Designing a nanobody against an IS110-like transposase protein

The target is the transposase IS110-like N-terminal domain-containing protein from Mycobacteriales.

Target sequence: MVVVGADVHKRTHTFVAVDEVGRKVGEKTVTAVTAGHAEAVMWAREHFGDDVVWAIEDCRHLSARLERDLFGFGQNVVRVPPKMMAQVRASARTRGKSDPIDALAVARAFLREPDLPSPLTTRCHVS

Starting nanobody, numbered sequentially along the chain: QLQLVESGGGLVQAGGSMRLSCAASRNIINYIVGWHRQAPGKQRELVAKIRDDMTYYADSVKGRFTISRDNTKNTVYLQMNSLKVEDTAVYYCAALGLYGGRSYWGQGTQVTVSS

In silico complex, binder last:
């Protein structure tokens, strides 16, 4: 099983894939449109096969099309609450800030907390 | 814990129809619920899944199978029409939380399509 974490933005999305122990095994940036989302799925299938879970920070409007497209491509998609992301980012502040670092944090948050709480109304971070 | 119980499987002639049910032990509104199948000697494959108003179908069943959900009964259905011998498999109901968590699986129900 590979977990692909997503750092969601208006124009692009950055994905980082991790193995079951949280080691980074890949990275991909795509345009935040359906064709880009298809490119991400093809990339993941080509490199990691079919046993993939997509962990996406819940950014409401910004993540909605990505979620719909991944679902429509038959992918397993889970949300990571923004509140949990604030906690993960706070604990990793000394490592700097970038889209791949944020995407890695999303993937690792999922691995540590597989039974995430009910949906939150907290607004997502927008870069 | 979420428990899933499949029903409705059995023997049907090719060209026939069958409806599978997946009864959940609790509310499924925050879950993606789907049907998978495993034919003898093959890997388990996704057949269909439903999330809110969105549905997904594998190409092999598109146009013949319909997934639906009744939230008042905590039940997901798979209507299978124009059945083919290659649809013969054990059909499993599965659920995955929208916010992560463990996947939950039923015990499966056998569907056998005879020519």
């Amino acid at each position: 099983m590979v977990v692909v974490g997503a750092d969601v933005h208006k124009r692009t999305h950055t994905f980082v894939a991790v193995d079951e122990v949280g080691r980074k095994v890949g990275e991909k940036t795509v345009t935040a449109v359906t064709a880009g989302h298809a490119e991400a799925v093809m990339w993941a299938r080509e490199h990691f096969g079919d046993d993939v879970v997509w962990a996406i920070e819940d950014c409401r409007h910004l993540s909605a099309r990505l979620e719909r497209d991944l679902f429509g491509f038959g992918q397993n998609v889970v949300r990571v609450p923004p509140k949990m992301m604030a906690q993960v980012r706070a604990s990793a502040r000394t490592r700097g800030k970038s889209d791949p670092i944020d995407a890695l944090a999303v993937a690792r948050a999922f691995l540590r907390e597989p039974d995430l709480p009910s949906p939150l109304t907290t607004r997502c971070h927008v870069s | 814990q979420l428990q899933l119980v499949e029903s409705g499987g059995g023997l049907v002639q090719a060209g026939g129809s069958m409806r599978l049910s997946c009864a959940a032990s609790r509310n499924i509104i925050n879950y993606i619920v789907g049907w998978h199948r495993q034919a003898p000697g093959k890997q388990r494959e996704l057949v269909a899944k439903i999330r809110d108003d969105m549905t997904y179908y594998a190409d092999s069943v598109k146009g013949r199978f319909t997934i639906s959900r009744d939230n008042t009964k905590n039940t997901v259905y798979l209507q299978m029409n124009s059945l083919k011998v290659e649809d013969t498999a054990v059909y499993y109901c599965a659920a995955l939380g929208l916010y992560g968590g463990r996947s939950y699986w039923g015990q499966g129900t056998q569907v056998t399509v005879s020519s």

All structures and binding changes here are computed predictions, and none is confirmed by measurement.

The first design makes the change R102H in the binder's CDR3, and the prediction is a roughly neutral change. Arginine only grazes target P114 and D115, while histidine rests against D115. The position seems peripheral enough to accept either side chain. The starting nanobody remains the template, meaning the best design so far, on which the next is built.

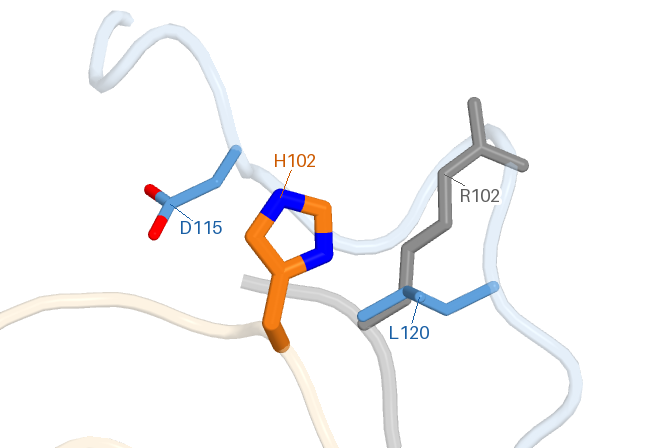
R102H near target D115 and L120, with the old side chain gray, the new one orange and target residues blue. In every panel, a dashed line is a polar contact in that particular model; the description keeps to bonds found in a majority of the models.

Taken together, K49E in CDR2 and L96P in CDR3 are predicted to disfavor binding strongly. In the template, K49 lies against target F71 and G74 and hydrogen bonds to the backbone of G74 and Q75, while L96 sits on target N76 and V78. The variant cannot be placed reliably on the target. Glutamate cannot donate lysine's hydrogen bonds, and proline may distort the loop, so either change could be responsible. Both are dropped.

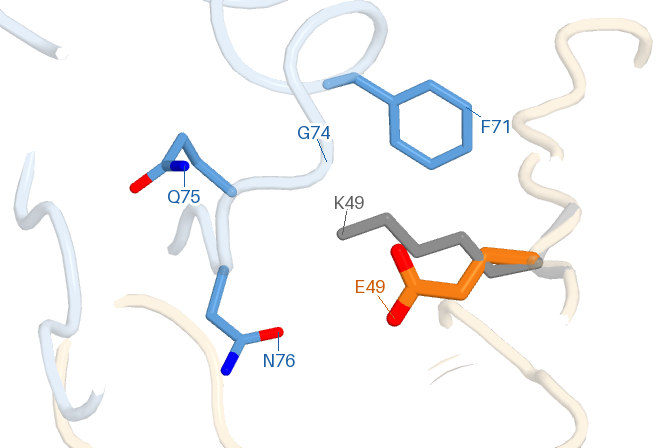
K49E, laid onto the earlier design's pose, with target F71, G74, Q75 and N76.

Relative to the template, I28T in CDR1 with S103R in CDR3 strengthens the predicted association. Position 28 has no steady contact before or after. S103 has none either, but the longer arginine brushes target D51, V53 and N76. Elsewhere, binder K49 gains a hydrogen bond to target N76, and binder D52 gains a salt bridge to target R79. The benefit may come from a small resettling of the interface, though neither change can be credited alone. This design becomes the template.

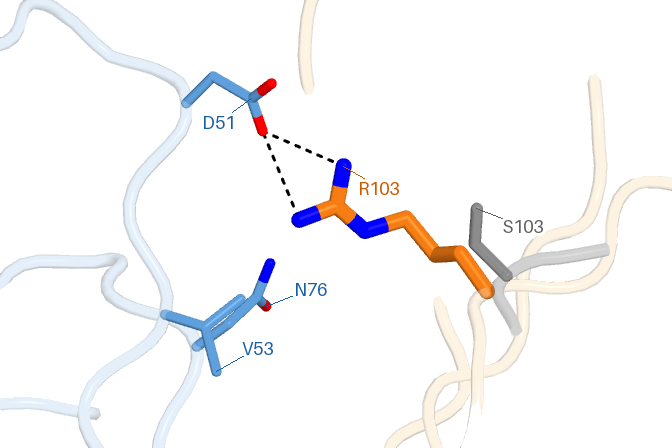
S103R with target D51, V53 and N76.

Once R51M is in CDR2, affinity is expected to be higher. R51 forms a salt bridge with target E67, leans on F71 and hydrogen bonds to the V77 backbone, but it also sits close to the positive charge of target R79. Methionine gives up the polar contacts and packs against F71 and V77, while binder L96 loses its contact with target V78. Relief of repulsion and a better hydrophobic fit probably outweigh the lost salt bridge. M51 is carried forward.

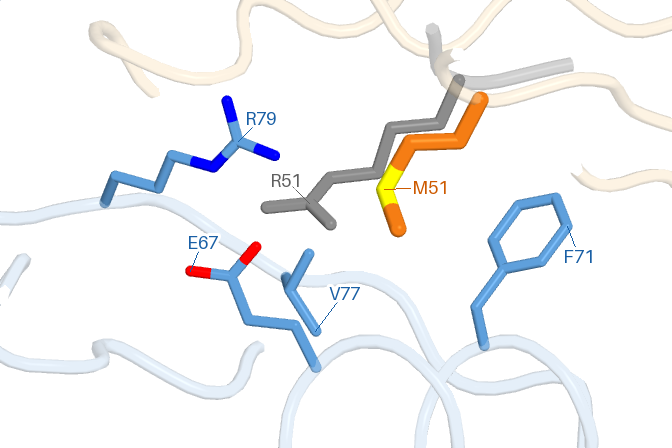
R51M with target E67, F71, V77 and R79.

With D52E in CDR2, the binder is predicted to hold the target more tightly. Both acids form a salt bridge with target R79, so the contacts alone do not explain the gain. Glutamate is longer by one methylene group and may reach the arginine with less strain. E52 joins the template.

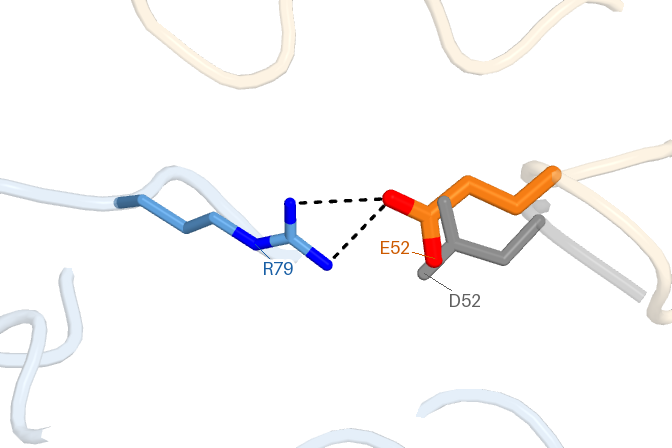
D52E with target R79.

The next design, E52W, is computed to be a much worse binder. Tryptophan removes the negative charge that pairs with target R79 and puts a bulky ring in its place. No dependable bound arrangement emerges, so the lost salt bridge and possible crowding are only likely causes. The template keeps E52.

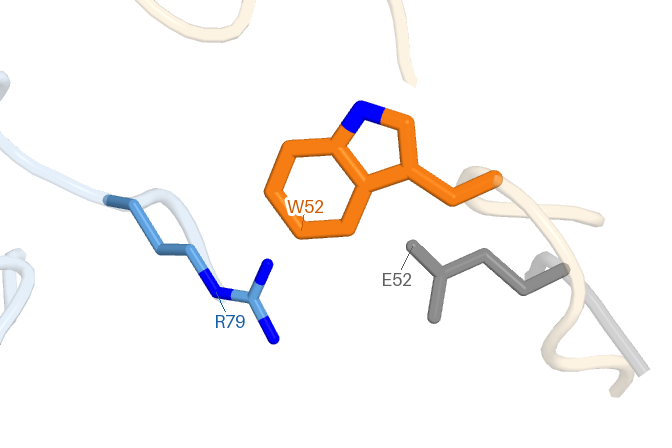
E52W with target R79.

As a pair, G100I and R102K in CDR3 appear binding-neutral in the prediction. G100 lightly touches target V78, F110, P114, D115 and L116, whereas isoleucine just reaches E113. Lysine at 102 settles against target D115 and forms a salt bridge that arginine does not make. A gain at one position may offset a loss at the other, or both may matter little. Neither is kept.

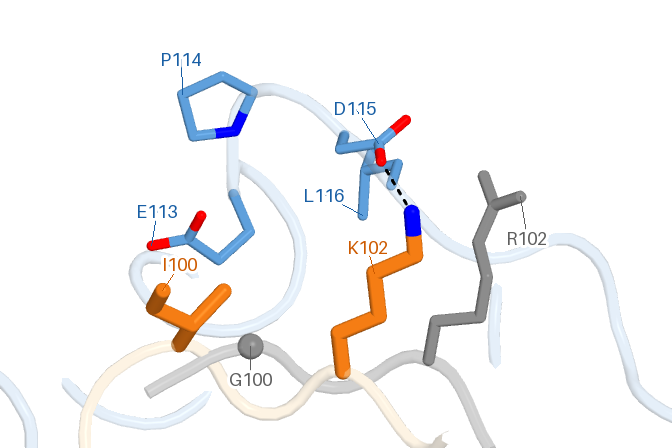
G100I and R102K with target E113, P114, D115 and L116.

Compared with the template, L98W in CDR3 greatly weakens the modelled association. The backbone hydrogen bond from position 98 to target R79 survives, and the indole adds packing against target E67, V77 and R79. Binder I32, Y56 and Y99 also pick up contacts. However, binder K49 loses its hydrogen bonds to target G74 and N76, and binder M51 leaves target V77. The large ring seems to displace CDR2 from interactions worth more than the new ones, and L98 stays.

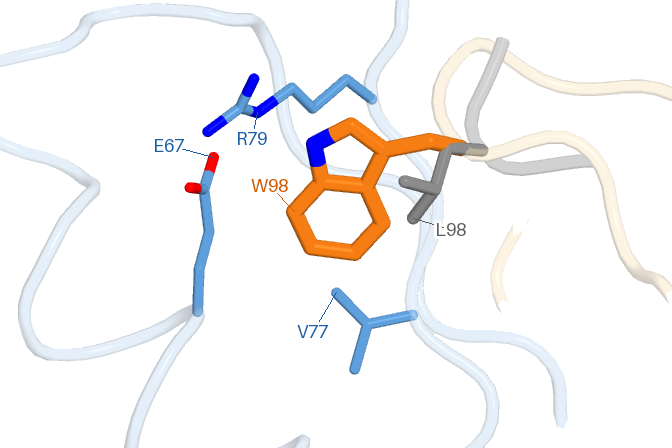
L98W with target E67, V77 and R79.

Once G101D is in CDR3, predicted affinity is far lower. G101 makes a backbone-to-backbone hydrogen bond with target P114, and the aspartate variant has no trustworthy placement. Glycine allows close approach and backbone angles that other residues find costly, so a charged side chain probably does not fit where these two loops meet. The change is discarded.

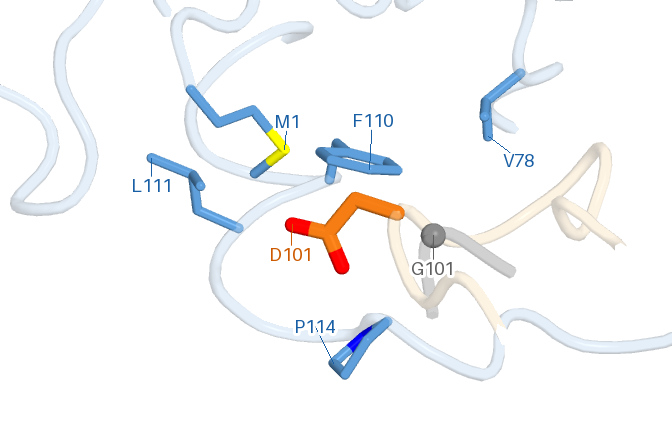
G101D, laid onto the earlier design's pose, with target M1, V78, F110, L111 and P114.

With M54W in CDR2, the binder is expected to bind much less tightly. M54 lies on R68 and F71 of the target helix. Tryptophan keeps these contacts and adds E67, but binder M51 loses target V77, and binder Y99 loses its backbone hydrogen bond to target L116. A flexible methionine can follow the helix surface, whereas a rigid ring may shift the whole binder. The template retains M54.

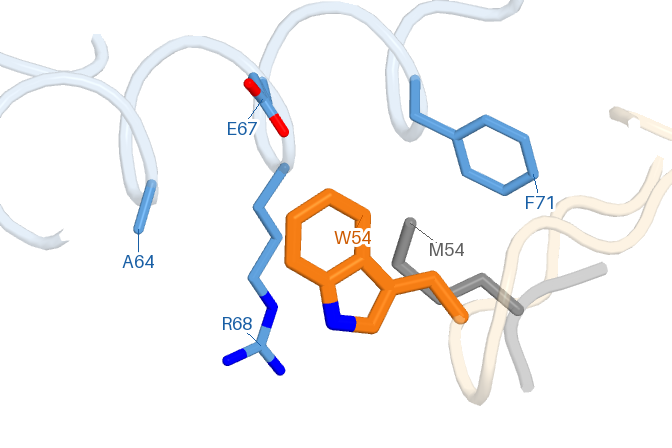
M54W with target A64, E67, R68 and F71.

Combining L98Q and G100V in CDR3 gives what is predicted to be a worse binder. Glutamine preserves the backbone bond to target R79, and valine presses on target D115 in place of glycine's light, scattered contacts. Binder Y99 gains a hydrogen bond to target D58, while binder M51 comes off target V77. Added polarity at 98 or added stiffness at 100 could be the cause, and neither change is adopted.

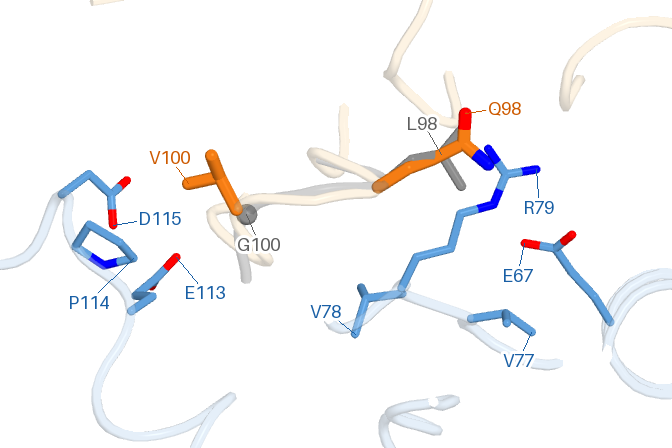
L98Q and G100V with target E67, V77, V78, R79, E113, P114 and D115.

Taken together, Y56N in CDR2 and Y99I in CDR3 disfavor binding in the prediction. Y56 covers target F71, G72 and G74, whereas asparagine keeps F71 and hydrogen bonds to the G72 backbone. Y99 hydrogen bonds to target R79, lies against R79 and P119, and pairs its backbone with L116, whereas isoleucine only skims R79 and P81. Binder G101 also loses its bond to target P114, although binder I32 gains contact with target F71. A looser CDR3 is a plausible cause, but the two changes cannot be separated. Both tyrosines stay.

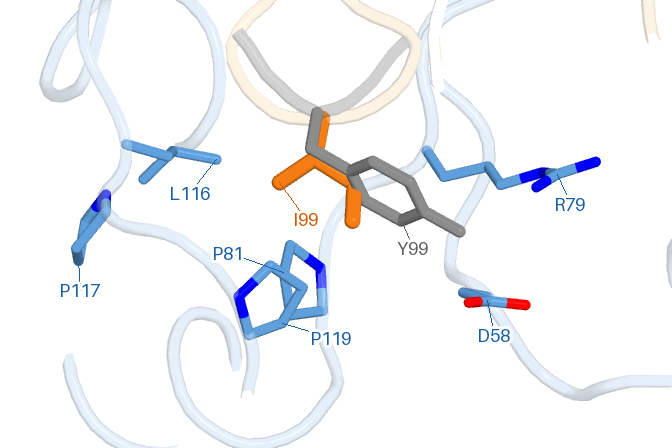
Y99I with target D58, R79, P81, L116, P117 and P119.

Relative to the template, Y56I sharply weakens the computed association. Isoleucine still meets target F71 and G72 but misses G74, and binder M51 loses target V77. Glycines leave the target backbone exposed, and a flat ring probably covers that surface better than a short, branched side chain. The template is unchanged.

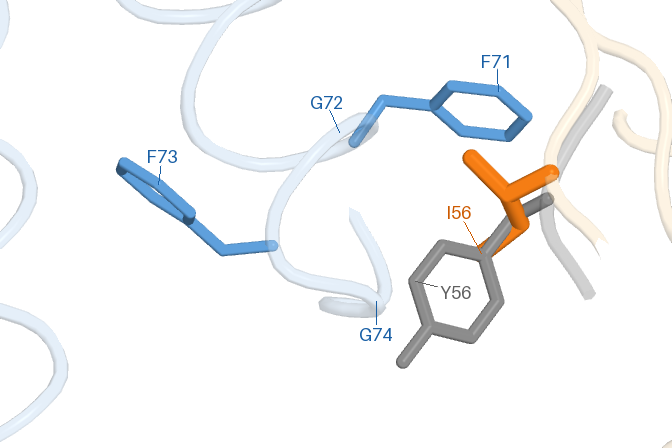
Y56I with target F71, G72, F73 and G74.

Once I32L in CDR1 and E52N in CDR2 are in the sequence, affinity is expected to be far lower. Position 32 moves from target N76 to F71, and the neutral N52 scarcely reaches target R79. Binder M51 trades target V77 for E67. Loss of the salt bridge would agree with the E52W result, although the leucine may contribute too. Both changes are set aside.

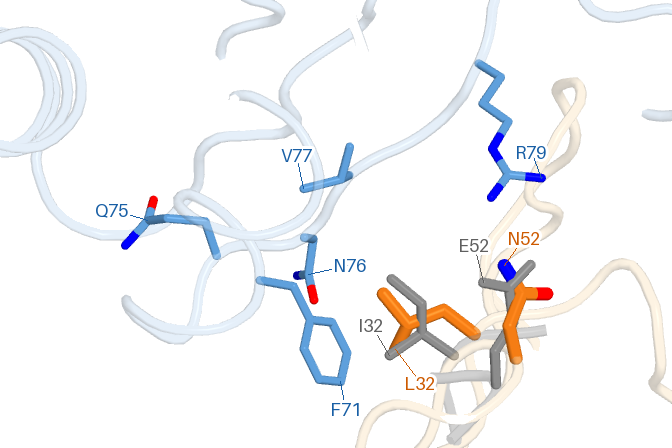
I32L and E52N with target F71, Q75, N76, V77 and R79.

With Y56E, the modelled binder holds the target much less tightly. Like isoleucine, glutamate touches target F71 and G72 but not G74. Binder K49 loses its hydrogen bond to target N76, and binder M51 loses target V77. A carboxylate is likely a poor partner for exposed backbone carbonyls. Asparagine can donate a hydrogen bond to them, which may be why the design containing Y56N suffers less. Y56 is retained.

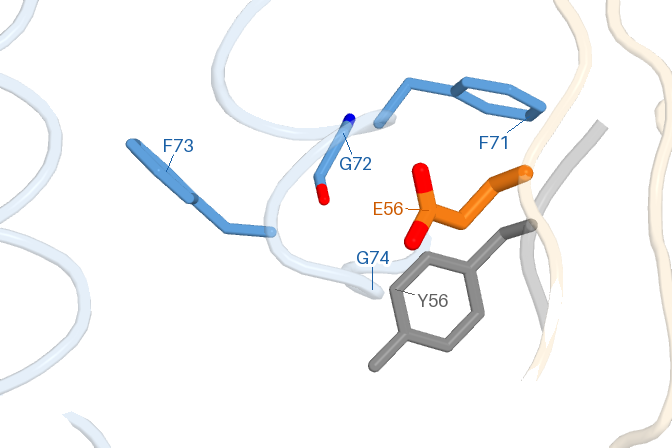
Y56E with target F71, G72, F73 and G74.

The design with T28I and M51Q is computed to be a worse binder. Position 28, returned to its starting isoleucine, still makes no steady contact. Q51 hydrogen bonds to target E67 and stays on F71, but lacks methionine's packing against V77. As with arginine, a polar bond to E67 seems a poor substitute for hydrophobic contact, though an indirect effect of T28I cannot be excluded. The template keeps T28 and M51.

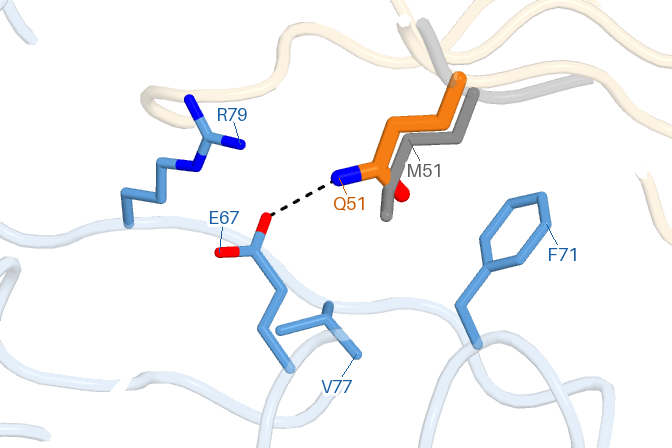
M51Q with target E67, F71, V77 and R79.

Taken on its own, I50N in CDR2 is predicted to disfavor binding. Either residue makes only glancing contact with target F71, so direct contacts do not explain the result. Neighboring M51 does lose target V77, which suggests that the hydrophobic isoleucine helps hold CDR2 in shape. The change is not kept.

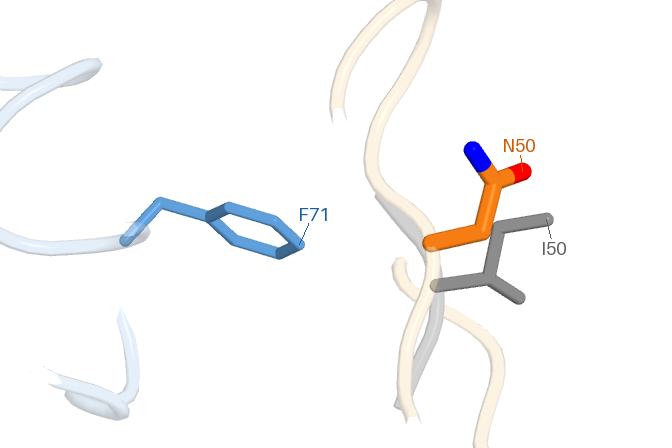
I50N with target F71.

The best design overall is the template carrying I28T, R51M, D52E and S103R. It is predicted to bind far better than the starting nanobody, with moderate confidence in the modelled interface.

Final sequence: QLQLVESGGGLVQAGGSMRLSCAASRNTINYIVGWHRQAPGKQRELVAKIMEDMTYYADSVKGRFTISRDNTKNTVYLQMNSLKVEDTAVYYCAALGLYGGRRYWGQGTQVTVSS

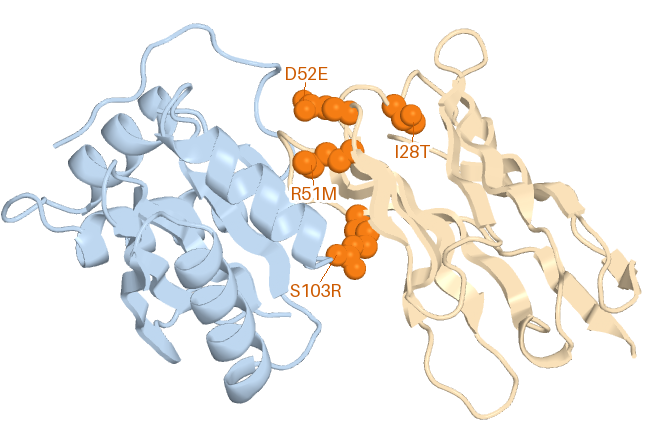
The whole final complex, with the target pale blue, the binder pale orange and the side chains that differ from the start as orange spheres.

The predictions favor a binder whose CDR2 fits closely around target F71. That means lysine at 49 to donate hydrogen bonds to target G74, Q75 and N76, flexible hydrophobic methionines at 51 and 54, and tyrosine at 56 across target F71, G72 and G74, with isoleucine at 50 as likely support. Target R79 is best met by an acid at binder position 52, preferably glutamate, with no positive charge next door at 51. Packing between binder M51 and target V77 disappears in many designs predicted to be weaker, so it may be a useful sign of a well-seated interface.

In CDR3, the predictions favor preserving the backbone bonds from binder L98, Y99 and G101 to target R79, L116 and P114, respectively. Binder L96, together with I32 of CDR1, supplies aliphatic packing on target N76. Position 102 is tolerant, while T28 and R103 are favored only as a tested pair. The things to avoid in the binder are tryptophan at 52, 54 or 98, an acid at 56 or 101, a branched aliphatic residue at 56, and probably polar residues at 50 and 51. On this target, extra contacts from a larger side chain do not appear to pay when they disturb the fit elsewhere.